The site on the addiction module toxin RelE, from Pseudomonadota, posed a problem of mixed chemistry. Its helices displayed leucines and aromatic rings among lysines, arginines and glutamates, so a binder had to cover nonpolar surface while leaving each nearby charge either paired or in water.

The target sequence was: MRIYKSKWFTKWAGKEGLTDSALKEAVGEMEKGLIDADLGGHVYKKRASIEGQGKSSGLRTILAFKVGNKAFFMYGFPKNARDNINGKELKAFKRLAKELLGYSEVQLKNAVETGSMVEVK

The starting design, a 77-residue minibinder that met the site with its second and third helices, was: PSGIATVRAIANTMMAKPISFDAWFKLLAQVNAATYRMGEEDKGLGEGQRKANEKELDNLLKQIIDVFRRTLKRILQ

Modelled complex:
């Protein structure tokens, strides 16, 4: 399972204290079938924990995910700022998820090498 | 500018010239921010206008992605 985050998400996660270890844990849970919300079109909302605070951290992530394939963290927000994304956002995230999950290894390697995306290792 | 106007400007930019893979991801972040604004703006609109905006958004997103997909195919040939 390869895990990626956008440049925007990388900056946001750093600001919130959301580590790559927490992202790997979240994806690992999803691979085992622990899904917080299936928004359709391979788009999911997943609660994320800050180290030492657990799921009570109040952080939510939006990711493109396909079991045994790839995960892309596209967006995130604290629950105290909003409860969910709106329908316009979801439409855009679904189209983005389709593109991201269809990228080849070469395209993704290039995106990581140029700094357009960051791989979670 | 309004959320839909921002998405429209992005679509026009992409149709005007090829963009790099890096620029594509930057534009998508702007599209996502604009769609947040659209959803907030919709709260002040009637149902007919909300549906019209959603249809326009869908068409603009399709144009954005189709232009980029064609660009990627040429780069990877």
């Amino acid at each position: 399972m390869r895990i990626y985050k956008s440049k925007w998400f990388t900056k946001w996660a750093g600001k919130e204290g959301l580590t790559d270890s927490a992202l790997k844990e979240a994806v690992g849970e999803m691979e085992k079938g622990l899904i917080d919300a299936d928004l359709g079109g391979h788009v999911y909302k997943k609660r994320a924990s800050i180290e030492g605070q657990g799921k009570s951290s109040g952080l939510r992530t939006i990711l493109a995910f396909k079991v045994g394939n790839k995960a892309f963290f596209m967006y995130g927000f604290p629950k105290n700022a909003r409860d969910n994304i709106n329908g316009k956002e979801l439409k855009a995230f679904k189209r983005l998820a389709k593109e991201l999950l269809g990228y080849s290894e070469v395209q993704l390697k290039n995106a990581v090498e140029t700094g357009s995306m960051v791989e979670v290792k | 500018p309004s959320g839909i106007a921002t998405v429209r400007a992005i679509a026009n930019t992409m149709m005007a010239k090829p963009i790099s893979f890096d620029a594509w991801f930057k534009l998508l972040a702007q599209v996502n921010a604009a769609t947040y604004r659209m959803g907030e703006e919709d709260k002040g609109l009637g149902e007919g206008q909300r549906k019209a905006n959603e249809k326009e958004l869908d068409n603009l997103l399709k144009q954005i992605i189709d232009v980029f997909r064609r660009t990627l195919k040429r780069i990877l040939q």

All structures and binding outcomes described here were computed, and none was measured. Each round made substitutions in the incumbent, the best design up to that point.

Round 1 put leucine in place of Asp42, isoleucine in place of Asp58 and tyrosine in place of Arg69. Predicted affinity decreased sharply. The original residues had all formed salt bridges: Asp42 with target Lys88, Asp58 with target Lys91 and Arg95, and Arg69 with target Glu99. Removing these charges probably hurt, although the variant could not be placed reliably on the target.

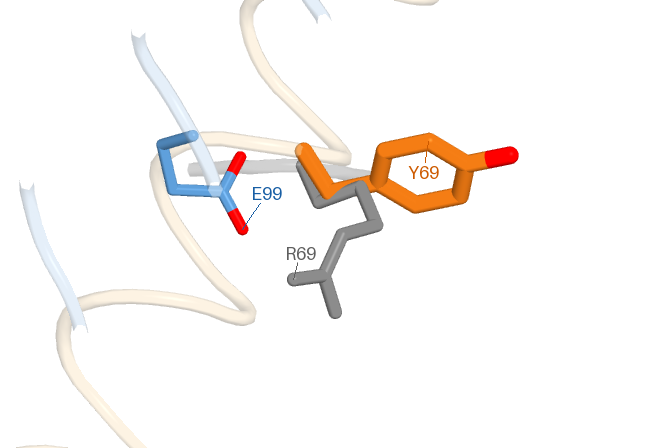
Tyrosine (orange) in place of Arg69 (gray), overlaid on the incumbent's pose, with target Glu99 (blue). In every panel, a dashed line is a polar contact in that particular model; the text counts only contacts that most of the models share.

In round 2, methionine in place of Asp42 was by itself expected to reduce affinity greatly. A neutral thioether could not replace the salt bridge from helix 2 to target Lys88. No dependable complex emerged, which suggested that this charge pair mattered.

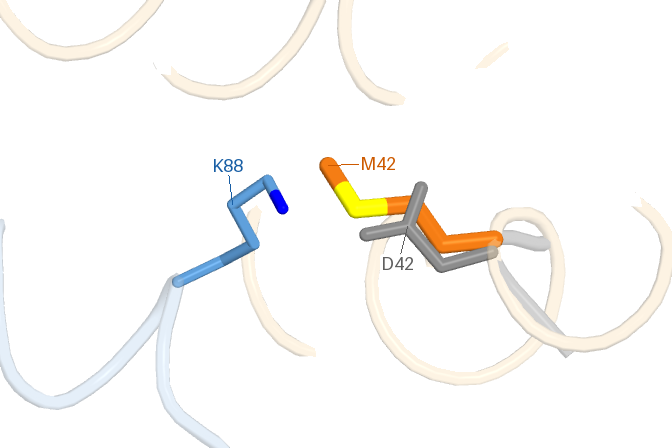
Methionine in place of Asp42, overlaid on the incumbent's pose beside target Lys88.

Round 3, with leucine in place of Ile65, was expected to give a much weaker binder. From helix 3, the isoleucine had rested against target Arg95 and Glu99. Leucine has the same size but different branching, so shape may have counted, although the variant's docking was too uncertain to show how.

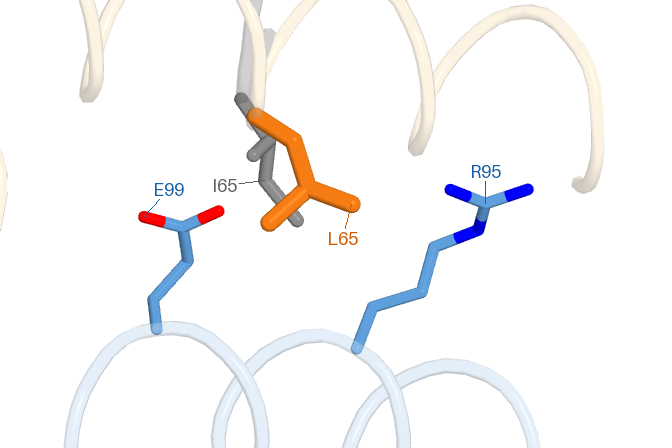
Leucine in place of Ile65, superimposed on the incumbent's pose with target Arg95 and Glu99.

Methionine in place of Arg50, in round 4, brought a large decrease in predicted affinity. This helix 3 arginine had only grazed target Lys88, and the variant had no well-defined placement. The contacts did not explain the loss.

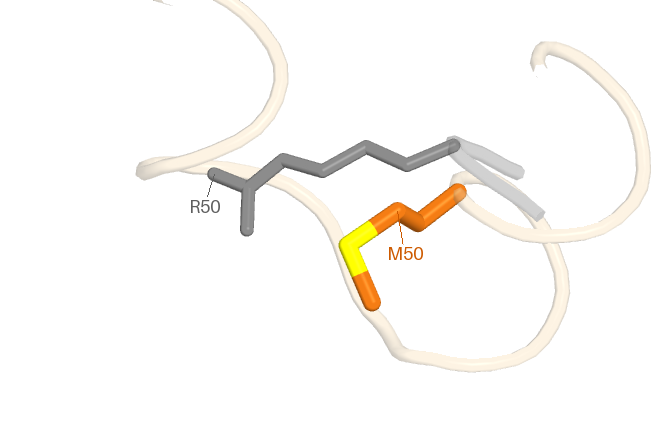
Methionine in place of Arg50, with no target residue near enough to be drawn.

Round 5 combined leucine in place of Arg50, proline in place of Leu57 and alanine in place of Leu72. Predicted affinity fell steeply. Leu57 had lain against target Lys88 and Lys91, and Leu72 against target Tyr103. Proline might have distorted helix 3 and alanine might have left a gap, but no trustworthy complex was obtained and the causes were not separated.

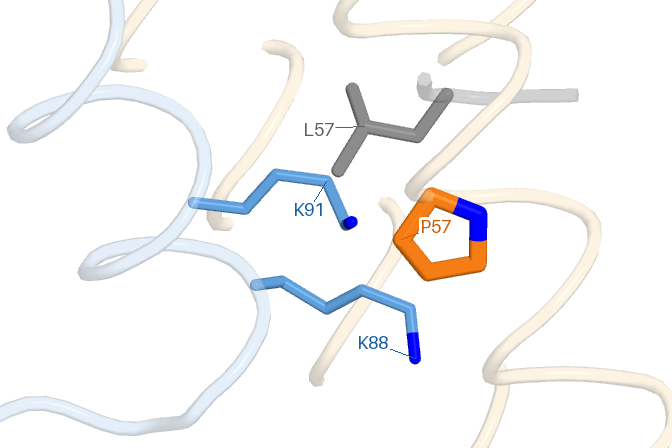
Proline in place of Leu57, overlaid on the incumbent's pose with target Lys88 and Lys91.

Round 6 introduced tyrosine in place of Phe21, leucine in place of Asp22 and proline in place of Arg69, and was expected to yield a far weaker binder. On helix 2, Phe21 had contacted target Tyr103 and Ala111, while Asp22 had skimmed target Lys7 and Ser116. The new contacts were uncertain. Proline was one plausible liability, since it strains helices and could not keep the salt bridge to target Glu99.

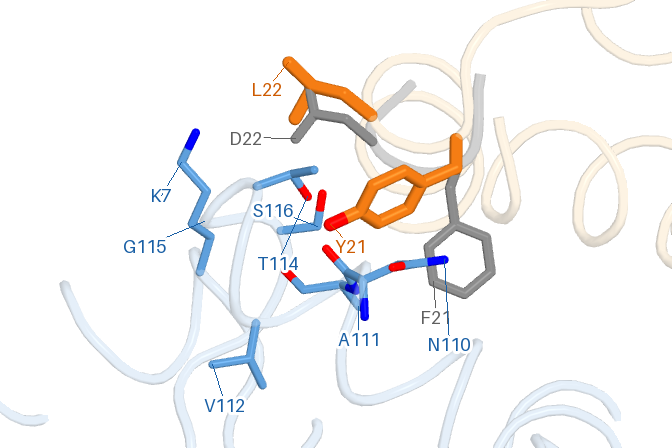
Tyrosine in place of Phe21 and leucine in place of Asp22, on the incumbent's pose near target Lys7, Ala111 and Ser116.

In round 7, leucine in place of Phe21, alanine in place of Thr35 and lysine in place of Tyr36 together lowered predicted affinity severely. Thr35 had leaned on target Lys88 and Glu89. Tyr36 had lain against target Arg82 and Glu89, with a backbone hydrogen bond to target Asn86. Less packing along helix 2 was a possible cause, but the variant's position was unresolved and no single substitution could be blamed.

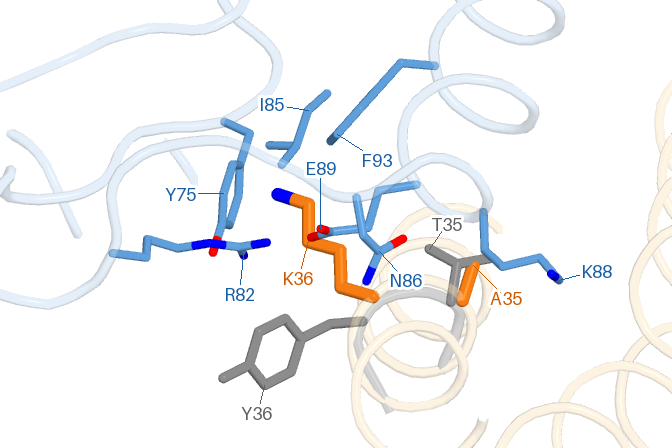
Lysine in place of Tyr36 and alanine in place of Thr35, on the incumbent's pose near target Arg82, Asn86, Lys88 and Glu89.

Round 8 tried histidine in place of Gly39, which was expected to reduce affinity drastically. The glycine, in helix 2, had just brushed target Asn86 and Lys88. There may have been no room for a ring, though no reliable model showed a clash.

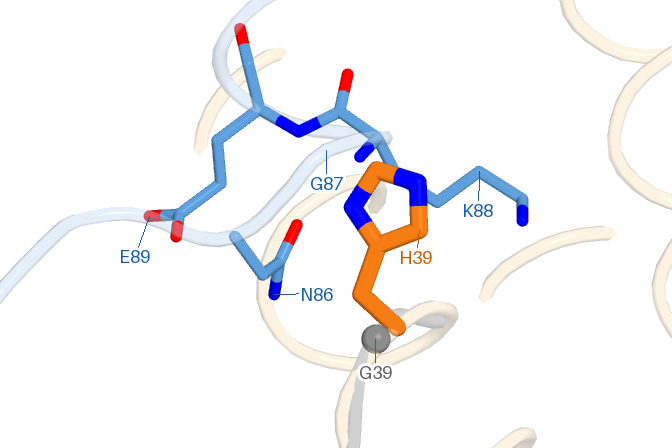
Histidine in place of Gly39, overlaid on the incumbent's pose beside target Asn86, Gly87, Lys88 and Glu89.

With asparagine in place of Asp22, round 9 also showed a large decrease in predicted affinity. The aspartate had made only marginal contact with target Lys7 and Ser116, and the variant found no convincing orientation. Attraction to the lysine may have been lost, but the contacts hardly accounted for so much. The starting design remained the incumbent.

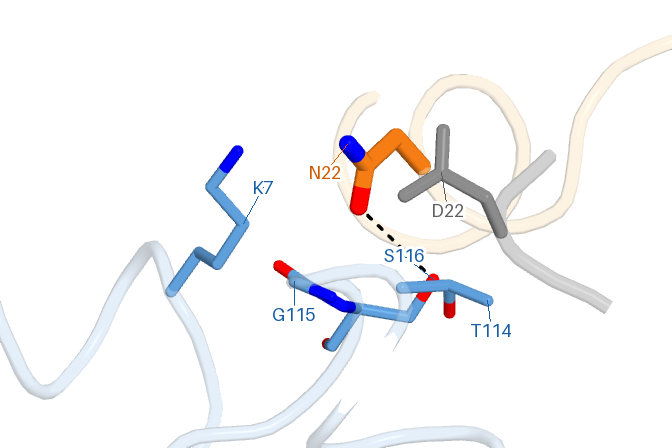
Asparagine in place of Asp22, near target Lys7, Thr114, Gly115 and Ser116.

Round 10 put isoleucine in place of Asn32, methionine in place of Leu72 and serine in place of Leu76. Predicted affinity increased. On helix 2, Asn32 had touched target Phe93, whereas isoleucine also reached target Tyr75 and Glu89. On helix 3, methionine kept target Tyr103 and added target Ala111, while serine largely gave up the contact with target Gln107. Nearby packing shifted too, with target Leu96 meeting binder Trp24 and Ile65 instead of Leu28. A nonpolar side chain plausibly suited the aromatic surroundings of position 32, but its effect was not isolated. All three substitutions passed into the new incumbent.

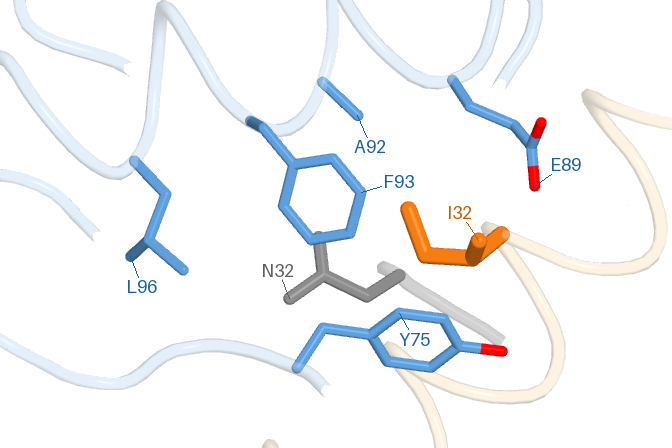
Isoleucine in place of Asn32, among target Tyr75, Glu89, Ala92, Phe93 and Leu96.

Histidine in place of Thr35, in round 11, was expected to make a much weaker binder. Threonine had contacted target Lys88 and Glu89 and made a backbone hydrogen bond to target Asn86. Histidine formed hydrogen bonds to Asn86 and Glu89 but lost the packing against Lys88. A compact fit was apparently worth more than the new polar contacts.

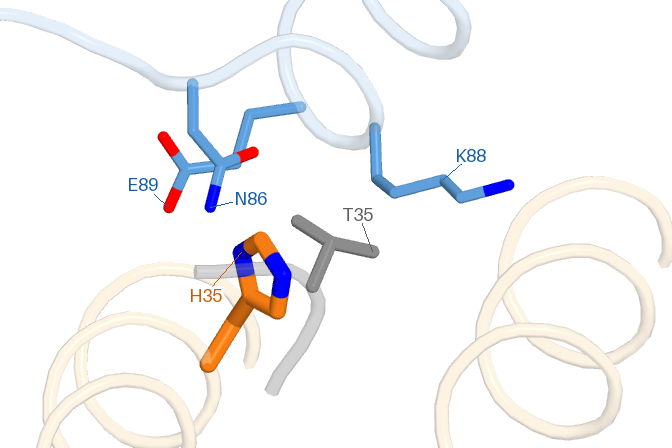
Histidine in place of Thr35, with target Asn86, Lys88 and Glu89.

Round 12 brought glutamine in place of Lys26, tryptophan in place of Tyr36 and leucine in place of Arg69, and predicted affinity dropped heavily. Lys26, on helix 2, had scarcely reached target Trp8. Leucine could not preserve the salt bridge to target Glu99, and tryptophan might have crowded target Arg82 and Glu89. Without a credible complex, both explanations remained conjecture.

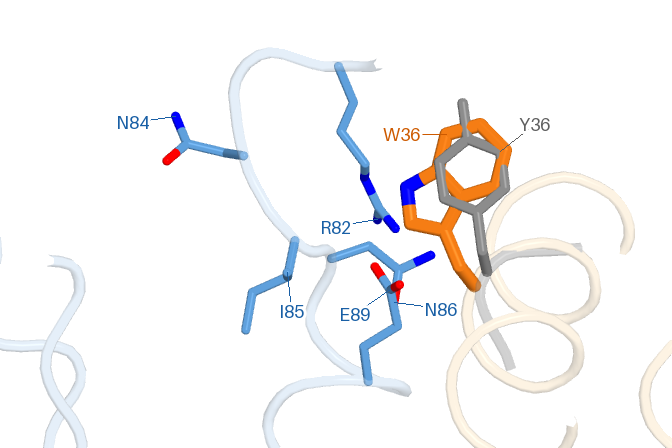
Tryptophan in place of Tyr36, superimposed on the incumbent's pose near target Arg82, Asn86 and Glu89.

Round 13 tested leucine in place of Phe21 alone, and this was expected to enhance affinity greatly. In the incumbent, the phenylalanine had rested on target Ser116, and leucine did the same. The smaller side chain may have fitted more easily, but the contacts did not explain the gain. This variant became the incumbent. The same substitution had been part of round 7, a reminder that a combined result says little about any one member in another background.

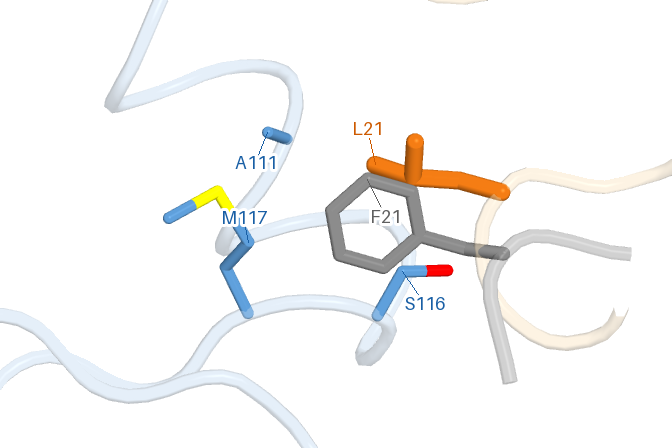
Leucine in place of Phe21, beside target Ala111, Ser116 and Met117.

In round 14, arginine in place of Tyr36 left predicted affinity about the same. Arginine preserved the contacts with target Arg82, Asn86 and Glu89 and added a hydrogen bond to the backbone of target Ala81. It also brought positive charge close to Arg82, which may have offset that bond. The incumbent kept its tyrosine.

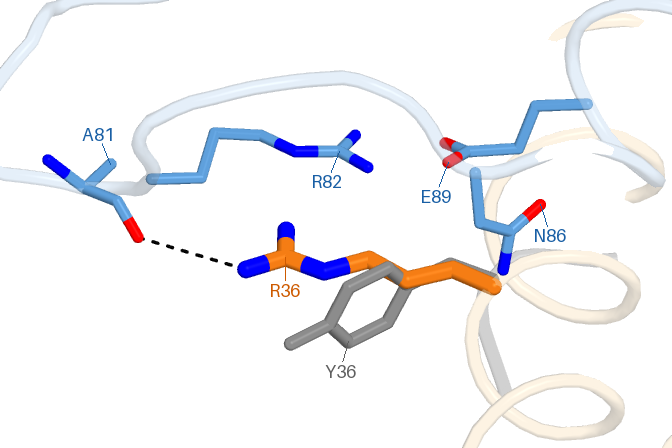
Arginine in place of Tyr36, with target Ala81, Arg82, Asn86 and Glu89.

Round 15 set leucine in place of Thr35, proline in place of Tyr36 and aspartate in place of Met38. The result was expected to be a far weaker binder. Positions 35 and 38 both lost their packing against target Lys88, the aspartate meeting target Asn86 instead, and proline lost target Arg82 and Glu89. Salt bridges from Asp42 to target Lys88 and from Glu54 to target Lys91 also vanished, although Asp58 gained one with target Arg95. The combination seemed to loosen this end of helix 2 from the target.

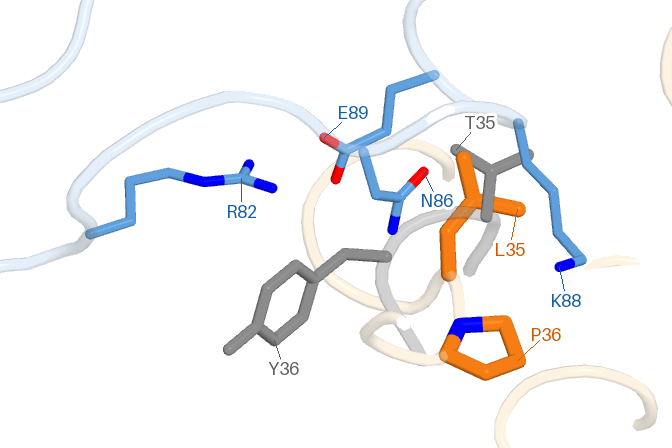
Leucine in place of Thr35 and proline in place of Tyr36, with target Arg82, Asn86, Lys88 and Glu89.

Threonine in place of Leu21, tryptophan in place of Ile65 and aspartate in place of Ser76 made up round 16, in which predicted affinity decreased greatly. Threonine exchanged packing against target Ser116 for a hydrogen bond to target Asn110, and aspartate hydrogen-bonded to target Ser104. Tryptophan kept the isoleucine's partners, target Arg95, Leu96 and Glu99. Elsewhere, binder Trp24, Phe25 and Ala29 lost contacts while others formed, suggesting that helix 2 had settled less favorably.

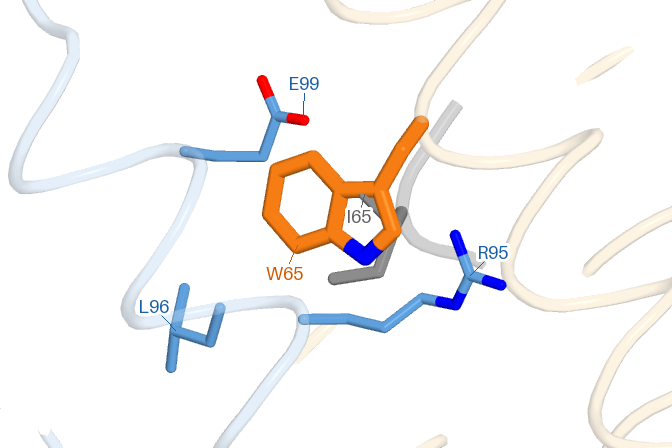
Tryptophan in place of Ile65, against target Arg95, Leu96 and Glu99.

Round 17, with phenylalanine in place of Leu28, was expected to give a stronger binder. The leucine, in helix 2, had made only glancing contact with target Leu96, whereas the ring lay against target Ala92, Phe93 and Leu96. It probably filled spare room over this nonpolar patch, and it was carried forward into the incumbent.

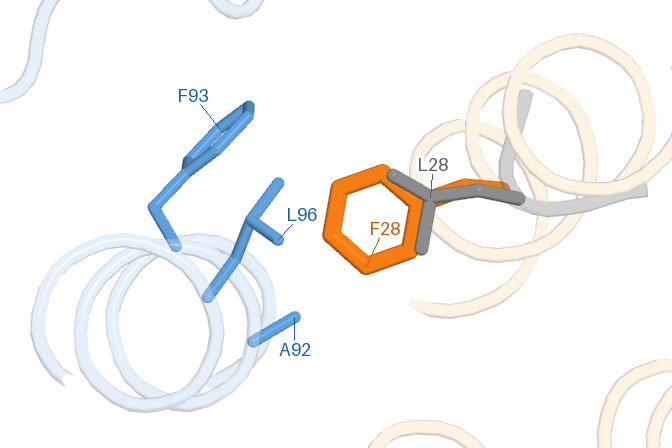
Phenylalanine in place of Leu28, with target Ala92, Phe93 and Leu96.

In round 18, histidine in place of Met72 decreased predicted affinity. Methionine had rested against target Tyr103, while histidine touched and hydrogen-bonded to both Tyr103 and target Gln107. Farther away, binder Thr35 lost its backbone hydrogen bond to target Asn86. The new bonds may not have repaid the cost of taking a polar ring out of water, and methionine stayed.

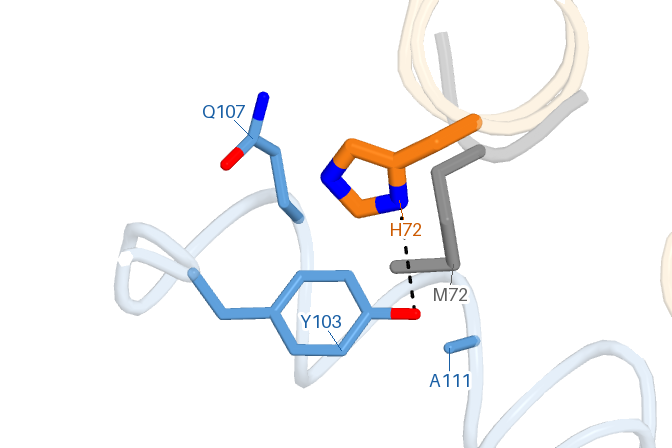
Histidine in place of Met72, near target Tyr103, Gln107 and Ala111.

The best design overall was that of round 17, which differed from the start by Leu21, Phe28, Ile32, Met72 and Ser76. Its interface was modelled with confidence, and it was expected to be a far stronger binder than the starting design.

Its sequence was: PSGIATVRAIANTMMAKPISLDAWFKLFAQVIAATYRMGEEDKGLGEGQRKANEKELDNLLKQIIDVFRRTMKRISQ

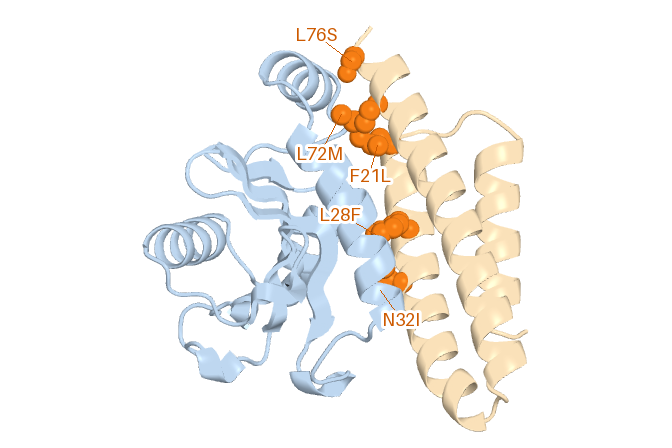
The whole final complex, with the target in pale blue, the binder in pale orange and the side chains that differ from the start as orange spheres.

Taken together, the predictions favored a nonpolar center bordered by paired charges. On binder helix 2, this meant an aromatic ring at position 28 over target Ala92, Phe93 and Leu96, and leucine rather than phenylalanine at 21. Isoleucine at 32, beside target Tyr75 and Phe93, and methionine at 72, on target Tyr103, were favored as a set with serine at 76. Along helix 3, the nonpolar Leu61, Ile65 and Phe68 covered the target from Lys91 to Tyr103. At the border, acidic residues at 42, 54 and 58 paired with target Lys88 and Lys91, and Arg69 with target Glu99. Position 35 was best left as threonine, while 36 accepted tyrosine or arginine.

The predictions disfavored neutral replacements for binder Asp22, Asp42 or Arg50, histidine at 35, 39 or 72, and even leucine at 65, as well as every combination that put proline in an interface helix. They also gave no reason to trade existing packing for extra hydrogen bonds.